# Antibody Fv designs against a bacterial XRE family transcriptional regulator

Target, an XRE family transcriptional regulator (residues written without a prefix): MATFGEFLRSERDKKGLNQSDFGQEVGVIMTDLSKIENGRKKFPYSNFQKLAVFLNKDIEKLKNLYVADILVEEAHKYNCSDSVFSVAESQSKYLRNKNVKQGELEL

Starting Fv (H: for heavy, L: for light, each chain numbered sequentially): VH: EVQLVESGGGLVQPGGSLRLSCAASGYTFSSYGINWVRQAPGKGLEWMGWIVTYSGFTIYADSVKGRFTFSLDTSKSTAYLQMNSLRAEDTAVYYCARLSNKNGLAYWGQGTLVTVSS VL: DIQMTQSPSSLSASVGDRVTITCKASQNTINDLAWYQQKPGKAPKALIYSASNLVSGVPYRFSGSGSGTDFTLTISSLQPEDFATYYCQQDLSDPWTFGQGTKVEIK

Folding the sequences together gives this model.
Amino acid sequence: MATFGEFLRSERDKKGLNQSDFGQEVGVIMTDLSKIENGRKKFPYSNFQKLAVFLNKDIEKLKNLYVADILVEEAHKYNCSDSVFSVAESQSKYLRNKNVKQGELEL
Amino acid sequence: EVQLVESGGGLVQPGGSLRLSCAASGYTFSSYGINWVRQAPGKGLEWMGWIVTYSGFTIYADSVKGRFTFSLDTSKSTAYLQMNSLRAEDTAVYYCARLSNKNGLAYWGQGTLVTVSS
Amino acid sequence: DIQMTQSPSSLSASVGDRVTITCKASQNTINDLAWYQQKPGKAPKALIYSASNLVSGVPYRFSGSGSGTDFTLTISSLQPEDFATYYCQQDLSDPWTFGQGTKVEIK
Repeated sequence: MATFGEFLRSERDKKGLNQSDFGQEVGVIMTDLSKIENGRKKFPYSNFQKLAVFLNKDIEKLKNLYVADILVEEAHKYNCSDSVFSVAESQSKYLRNKNVKQGELEL
Repeated sequence: EVQLVESGGGLVQPGGSLRLSCAASGYTFSSYGINWVRQAPGKGLEWMGWIVTYSGFTIYADSVKGRFTFSLDTSKSTAYLQMNSLRAEDTAVYYCARLSNKNGLAYWGQGTLVTVSS
Repeated sequence: DIQMTQSPSSLSASVGDRVTITCKASQNTINDLAWYQQKPGKAPKALIYSASNLVSGVPYRFSGSGSGTDFTLTISSLQPEDFATYYCQQDLSDPWTFGQGTKVEIK
């Protein structure tokens, strides 16, 4: 599985676009897109709807890939084993089964 | 409440042209692209491409590239499919479809039949 | 292009039977695979997204499994209303492609 930045680069390459043209479509300047593709900067949340439309992807699929990078970064920062993701899955299921006030965990 | 309604299908001679409409309602048109899918009689589904509703950027499947053009009238929340140089193998029911947030192509129109025949 | 091959092309089964339909991709789709049901004269209806997640409102007798190139749709106890044609579809990359369909007939 690719990182979010690698995923964006792959999608851009499939469309035959350079960073400037892709960035124009999704609302990100070329230098920021270069950093985002290389994992040095996070894609701006405010542009996520445009990204989903431009990539023709369900926005929930994109959010999951995006957040997975963040979770892996946090886990690696503390030298967790991959078992941390099983613990996180169990905790998420537990919280979903309780009466969650807002009912959603969306952007 | 999300609805997509295709119109404009009919009988056309080979080499002719026809314009289909996909009228969208019940959502913010610019927030979801429009995919075009066709199905020849008794056959499977064929994705034809899609259009970015906020900018007009288009991707076409190879089978229709050069002959078919997607366009928009955002003031009417409508996508168009212009078909030129029609061939017998273009005979199909034409659908427009939209992604949901997670459920894939969850919103489809009823389809409009295009018959290319002498 | 990613080609999707469904098996079988058609089947007949009795009410209450377990029905299994397979879909093979020519390239790795990760889990970007959906299943659709289509009845005569109707538009396709989404059943499964991301290989294994059930669309809201779809009966629990439907399930999806698999990843990568090999995927399965299962109907655990076939009902009379399940007479339809079923399509798999990859949405990993352009062009999106559908399997050729599997017609399920009720005996």

All structures and binding outcomes here are computed predictions, not measurements.

## H:V52T/H:K102P/L:D94L

H:V52T/H:K102P/L:D94L ranks far lower than the starting design. Originally, H:V52 packs against target V53 and F54, H:K102 lies against E60, and L:D94 forms a salt bridge with K15. Leucine cannot form that bridge, and threonine brings a hydroxyl to a hydrophobic patch. The variant has no reliable pose, so its contacts are unknown.

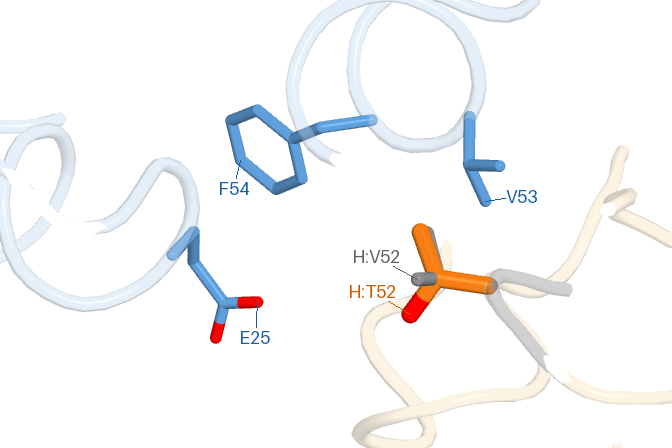
H:V52T is shown near E25, V53 and F54, with the old side chain gray, the new one orange and target residues blue. In every panel, a dashed line is a polar contact in that particular model; the text goes by what most predictions agree on, which may be fewer bonds.

## H:N35G/H:N101D/L:I30R

The predicted effect of H:N35G/H:N101D/L:I30R is strongly negative. Glycine removes the side chain through which H:N35 hydrogen-bonds to N56. H:N101 pairs with the backbone of I59 and E60, where aspartate might be repelled by nearby acids, while L:I30 only grazes M1. No dependable complex emerges to test these inferences.

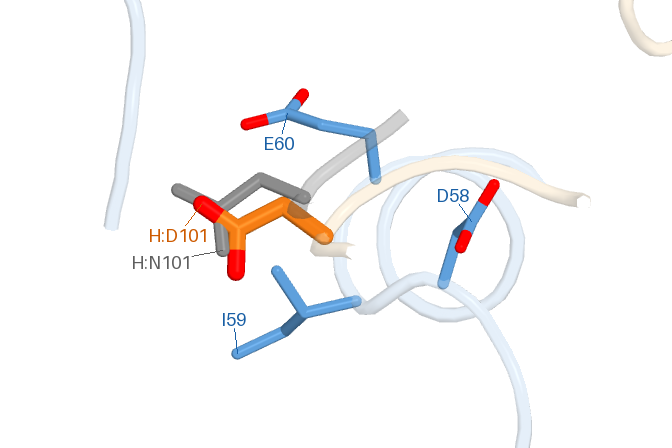
H:N101D is overlaid on the earlier pose beside D58, I59 and E60.

## H:N35R/H:N101H/L:D32E

H:N35R/H:N101H/L:D32E is computed to be highly unfavorable, and its placement is uncertain. Larger side chains replace the partners of N56 and I59, while glutamate lengthens the CDR-L1 acid that pairs with K61. Charge is conserved there, but geometry may not be.

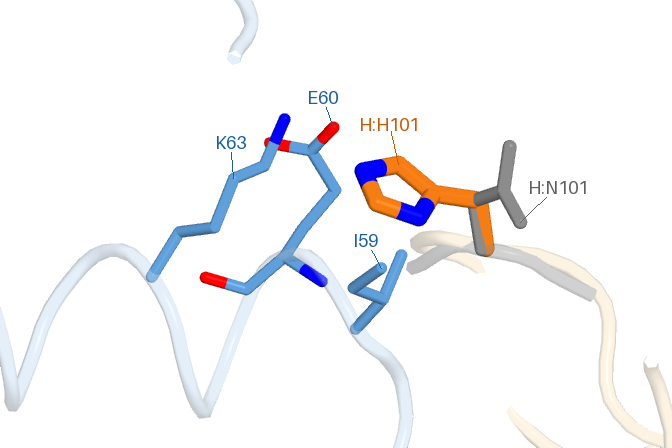
H:N101H is overlaid on the earlier pose near I59, E60 and K63.

## H:S31T/H:W50L/H:S100R

By the score, H:S31T/H:W50L/H:S100R is far inferior to the starting design. It replaces the CDR-H2 tryptophan spanning V53 through N56, alters the residue touching Q49, and puts a long cation at the edge of D58. Without a credible pose, the cause remains unresolved.

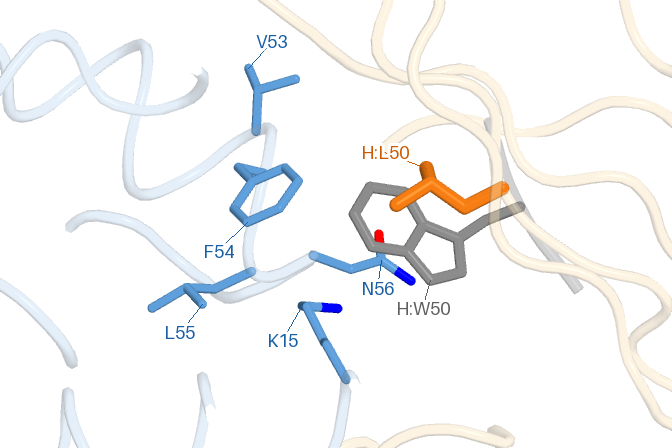
H:W50L appears with K15, V53, F54, L55 and N56.

## H:S31D/H:W50T/L:D91S

H:S31D/H:W50T/L:D91S ranks higher and becomes the running best. H:D31 and L:S91 retain the backbone hydrogen bonds to Q49 and K57, while H:T50 touches only N56, giving up the packing on V53 through L55. Elsewhere, L:D32 gains a salt bridge with K57, and the L:L92 backbone bonds to K14. These additions may outweigh the lost packing, although no single mutation can be credited.

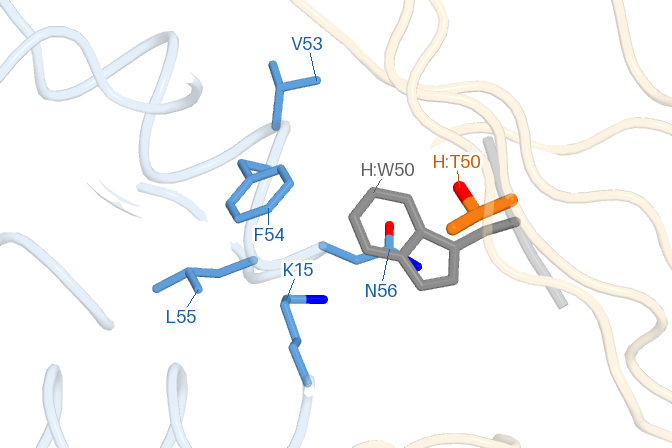
H:W50T is drawn alongside K15, V53, F54, L55 and N56.

## H:S55A/H:F57I/L:L92Y

Against the new running best, H:S55A/H:F57I/L:L92Y is computed to be unfavorable. Alanine lacks the hydroxyl that bonds to E25, though H:I57 still packs on E25 and F54. L:Y92 rests against K14 and keeps the backbone bond there, but loses the one to K57. H:Y54 also loses its E25 packing and its bond to the K50 backbone, suggesting a loosened CDR-H2.

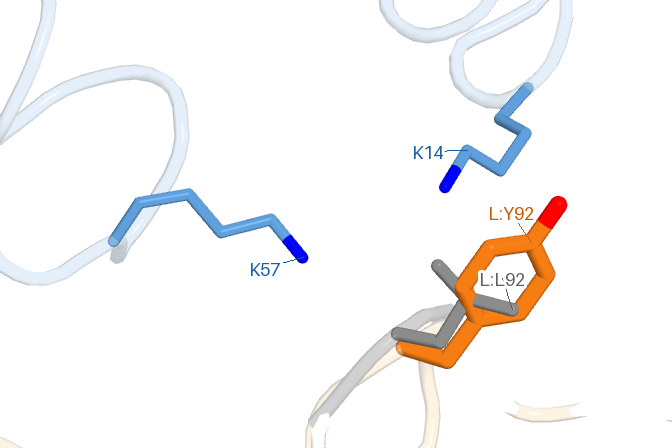
L:L92Y is shown beside K14 and K57.

## H:N103D/L:L92E/L:P95L

The predicted effect of H:N103D/L:L92E/L:P95L is positive, and all three mutations are carried forward. L:E92 adds a salt bridge to the existing backbone bond with K14. That pairing plausibly offsets the lost K57 bond and the proximity of both L:E92 and L:D94 to the like-charged E11. H:D103 remains marginal to D58, and position L:95 makes no persistent contact before or after.

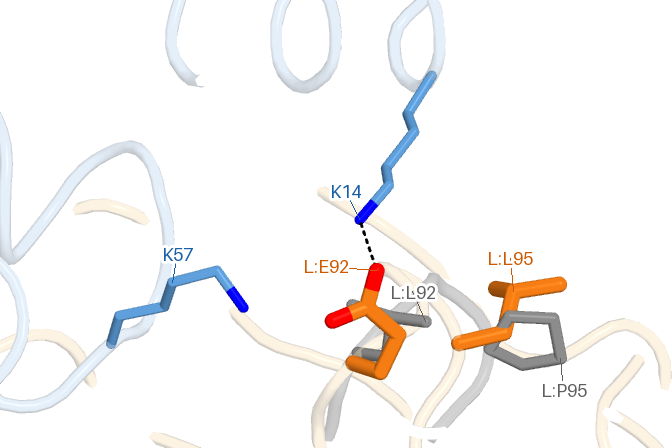
L:L92E and L:P95L are shown with K14 and K57.

## H:Y54W/H:K102N/H:D103L

H:Y54W/H:K102N/H:D103L ranks far below the running best. Tryptophan still packs on E25 and K50, but loses tyrosine's hydrogen bonds to their backbones and its contact with V53. The CDR-H3 contacts with E60 and D58 change little, and L:E92 is no longer close to E11. Loss of the tyrosine hydroxyl is therefore a likely, though unisolated, cause.

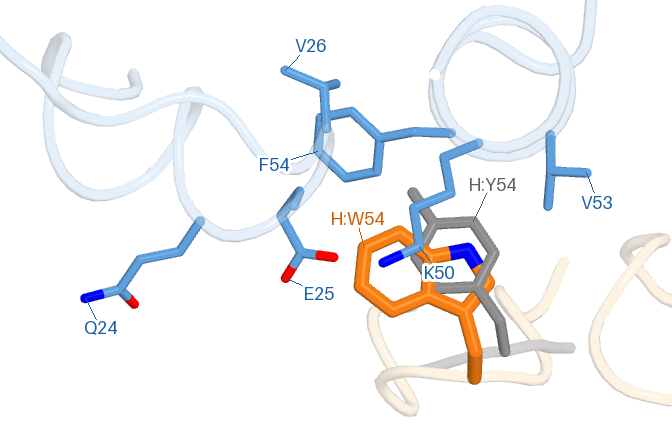
H:Y54W appears among Q24, E25, V26, K50, V53 and F54.

## H:Y32R/H:N101S/H:G104Q

H:Y32R/H:N101S/H:G104Q is markedly inferior by the score and yields no trustworthy pose. In the running best, H:Y32 only brushes Q49 and V53, whereas H:N101 and H:G104 bind the D58 to E60 stretch through their backbones. Adding a side chain at the glycine may distort that close CDR-H3 approach.

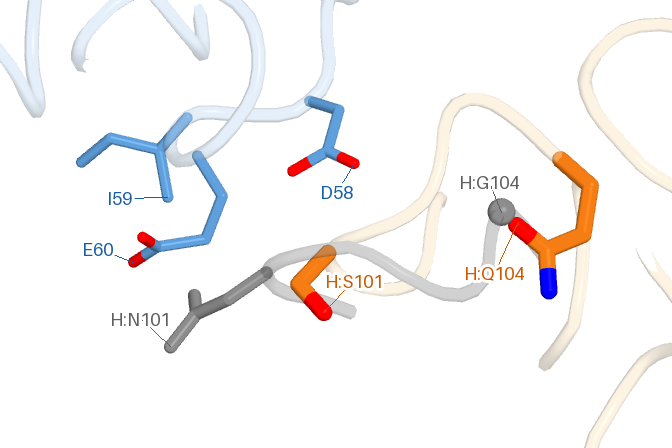
H:N101S and H:G104Q are drawn near D58, I59 and E60.

## H:Y54K/H:F57Y/L:D94Y

For H:Y54K/H:F57Y/L:D94Y, the predicted effect is large and negative. Lysine replaces the hydrogen-bonding ring beside K50, a hydroxyl is added to the ring against E25 and F54, and the acid paired with K15 disappears. Either lost polar interaction could matter, but the modelled complex is too uncertain to tell.

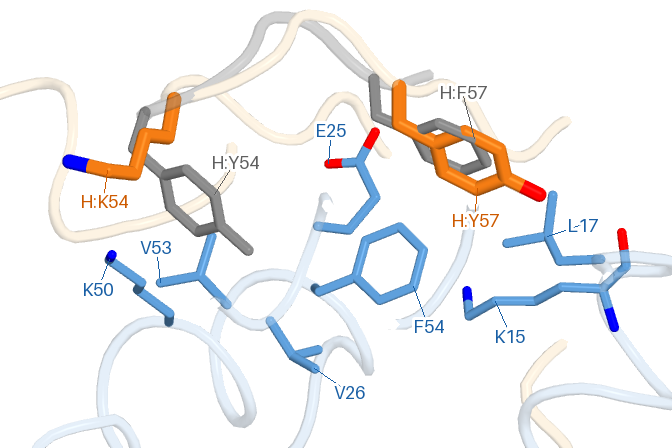
H:Y54K and H:F57Y are shown with K15, E25, K50, V53 and F54.

## H:S55R/L:E92K/L:W96N

H:S55R/L:E92K/L:W96N is computed to be very unfavorable, with no convincing binding mode. The charge reversal would turn attraction to K14 into repulsion. Asparagine removes the CDR-L3 ring that covers N56, and arginine, although opposite in charge to E25, may be too long to replace serine there.

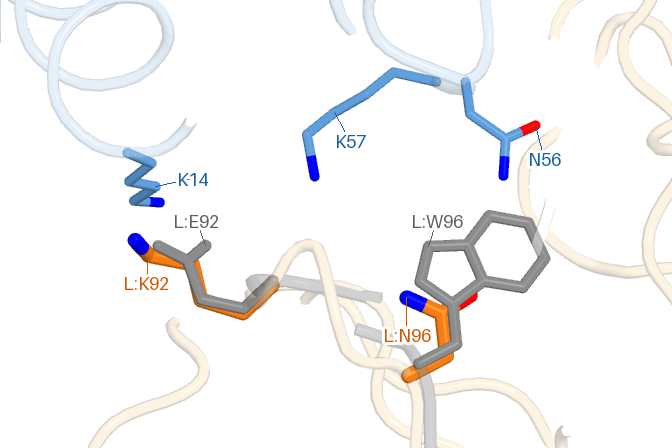
L:E92K and L:W96N appear beside K14, N56 and K57.

## H:S100K/H:D103N/H:G104H

H:S100K/H:D103N/H:G104H ranks much lower, and its pose is unresolved. H:S100 and H:D103 are only peripheral to D58, while the H:G104 backbone bonds to it directly. Histidine may crowd that bond, so a more positive loop is not necessarily a better partner for this acid.

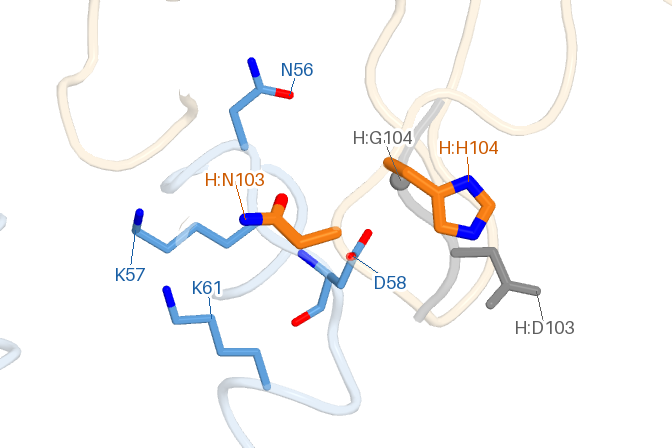
H:D103N and H:G104H are overlaid on the earlier pose near N56, K57, D58 and K61.

## H:G33S/H:K102N/H:G104L

The score places H:G33S/H:K102N/H:G104L as greatly inferior to the running best. Side chains are added to glycines beside V53 and D58, and the residue against E60 is shortened and neutralized. No reliable pose remains, which again fits a lack of room at H:104 without proving it.

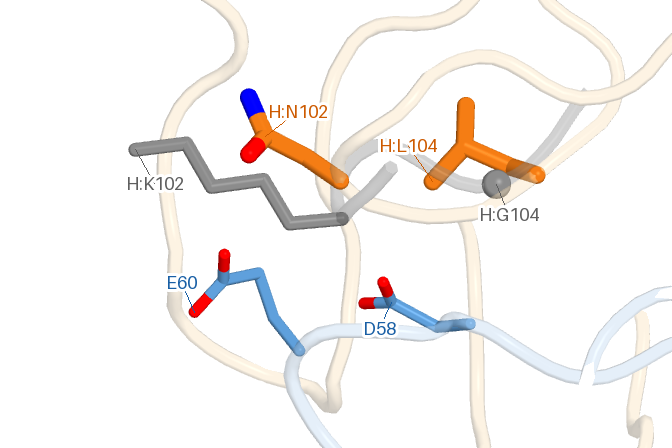
H:K102N and H:G104L are shown with D58 and E60.

## H:N35G/H:V52T/H:S55T

The predicted effect of H:N35G/H:V52T/H:S55T is sharply negative, and the Fv cannot be placed with confidence. Both threonines are modest changes, at the V53/F54 patch and at E25. Glycine, however, removes the amide that bonds to N56, a loss shared by every H:N35 variant tested.

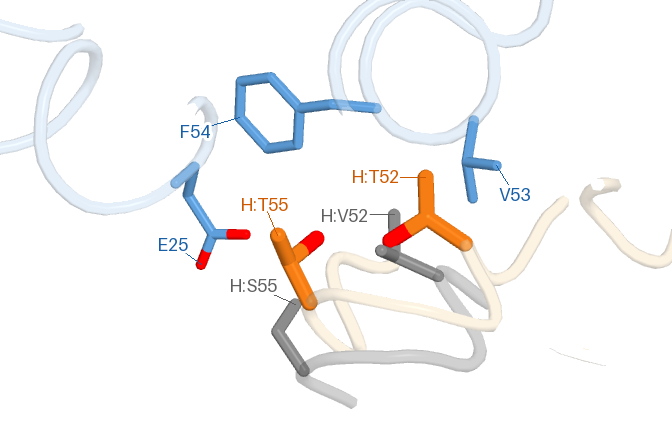
H:V52T and H:S55T are overlaid on the earlier pose beside E25, V53 and F54.

## H:Y32V/H:T50G/H:N101Y

H:Y32V/H:T50G/H:N101Y is computed to be strongly unfavorable. It shrinks the residue near Q49 and V53, removes the threonine side chain against N56, and puts a bulky ring where CDR-H3 meets I59 and E60. A cavity or crowding could be responsible, but no dependable structure distinguishes them.

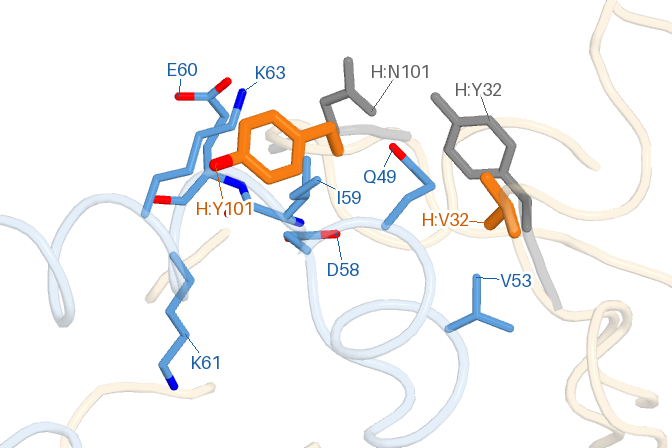
H:N101Y and H:Y32V are overlaid on the earlier pose near Q49, V53, D58, I59 and E60.

## H:T50W/H:N101G/H:D103E

H:T50W/H:N101G/H:D103E is superior by the score and becomes the running best. The restored tryptophan again spans V53 through N56. H:G101 gives up packing on I59 but keeps the backbone pairing with I59 and E60, and both it and H:K102 gain backbone bonds to D58. H:E103 stays peripheral, and H:F57 loses its E25 contact. Glycine may let the loop settle closer, though its contribution cannot be separated from the tryptophan's.

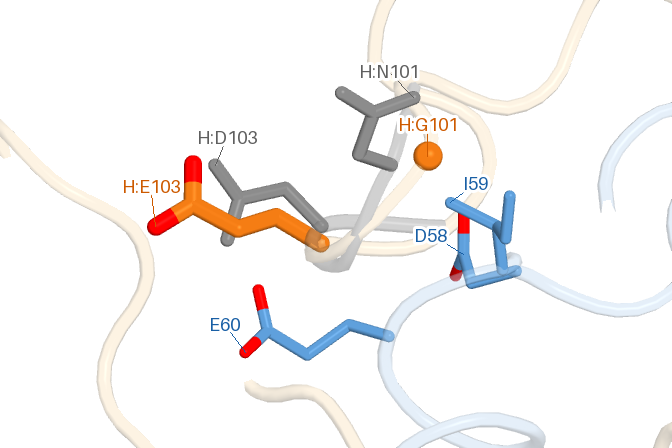
H:N101G and H:D103E are drawn with D58, I59 and E60.

## H:G104V/L:D32N/L:D94V

H:G104V/L:D32N/L:D94V ranks well below the running best and lacks a credible pose. Neutralizing the two aspartates rules out their salt bridges with K57, K61 and K15, while valine adds bulk beside D58. Any relief of repulsion between L:D94 and E11 appears insufficient to compensate.

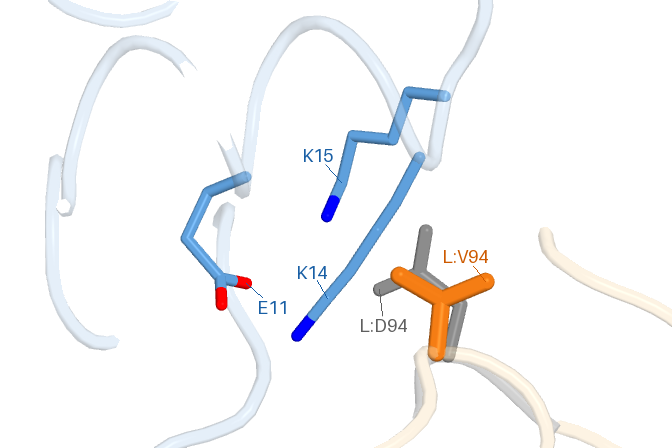
L:D94V is overlaid on the earlier pose near E11, K14 and K15.

## H:T53I/H:Y54R/H:F57W

The predicted effect of H:T53I/H:Y54R/H:F57W is negative, so the running best is kept. H:W57 extends its packing from F54 to K15 and E25, but H:R54 merely grazes K50, losing tyrosine's hydrogen bonds and packing. H:I53 loses a faint contact with V53. The larger ring apparently does not make up for the missing tyrosine.

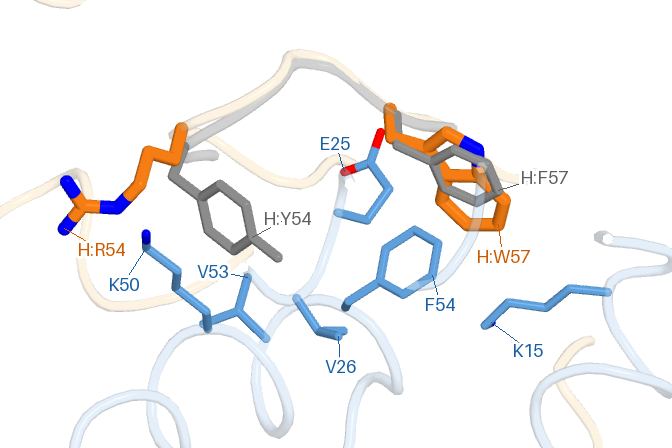
H:Y54R and H:F57W appear with K15, E25, K50, V53 and F54.

## Final design and what the predictions favor

The best design overall carries H:S31D/H:N101G/H:N103E/L:D91S/L:L92E/L:P95L. It ranks far higher than the start, with a confidently predicted interface.

Final Fv: VH: EVQLVESGGGLVQPGGSLRLSCAASGYTFSDYGINWVRQAPGKGLEWMGWIVTYSGFTIYADSVKGRFTFSLDTSKSTAYLQMNSLRAEDTAVYYCARLSGKEGLAYWGQGTLVTVSS VL: DIQMTQSPSSLSASVGDRVTITCKASQNTINDLAWYQQKPGKAPKALIYSASNLVSGVPYRFSGSGSGTDFTLTISSLQPEDFATYYCQQSESDLWTFGQGTKVEIK

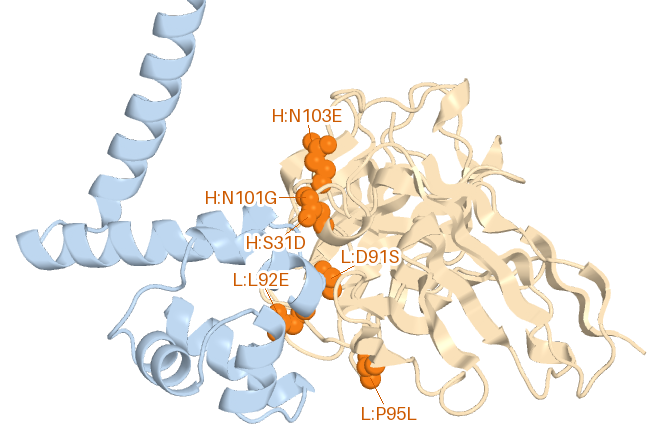
The whole final complex is shown with the target pale blue, the binder pale orange and side chains that differ from the start as orange spheres.

Because mutations were always tested in groups, preferences at individual positions are inferences. On the helical surface around V53 and F54, the predictions favor hydrophobic packing from H:W50, H:V52 and H:F57, although threonine at H:50 is tolerated in one combination. Hydroxyls complete this patch: H:Y54 bonds to the E25 and K50 backbones, and H:S55 to E25. The target's N56 is held by the amide of H:N35 and the packing of H:W50, H:L99 and L:W96.

The D58 to E60 stretch is bound largely through the CDR-H3 backbone, with glycines favored at H:101 and H:104. Backbone bonds also link H:D31 to Q49 and L:S91 to K57. The target's lysines favor light-chain acids, despite the nearby E11: L:D32 pairs with K57 and K61, L:E92 with K14, and L:D94 with K15.

The predictions argue against adding a side chain at H:104 or bulk at H:101, replacing H:N35, H:Y54 or H:S55, and neutralizing or reversing those three acids.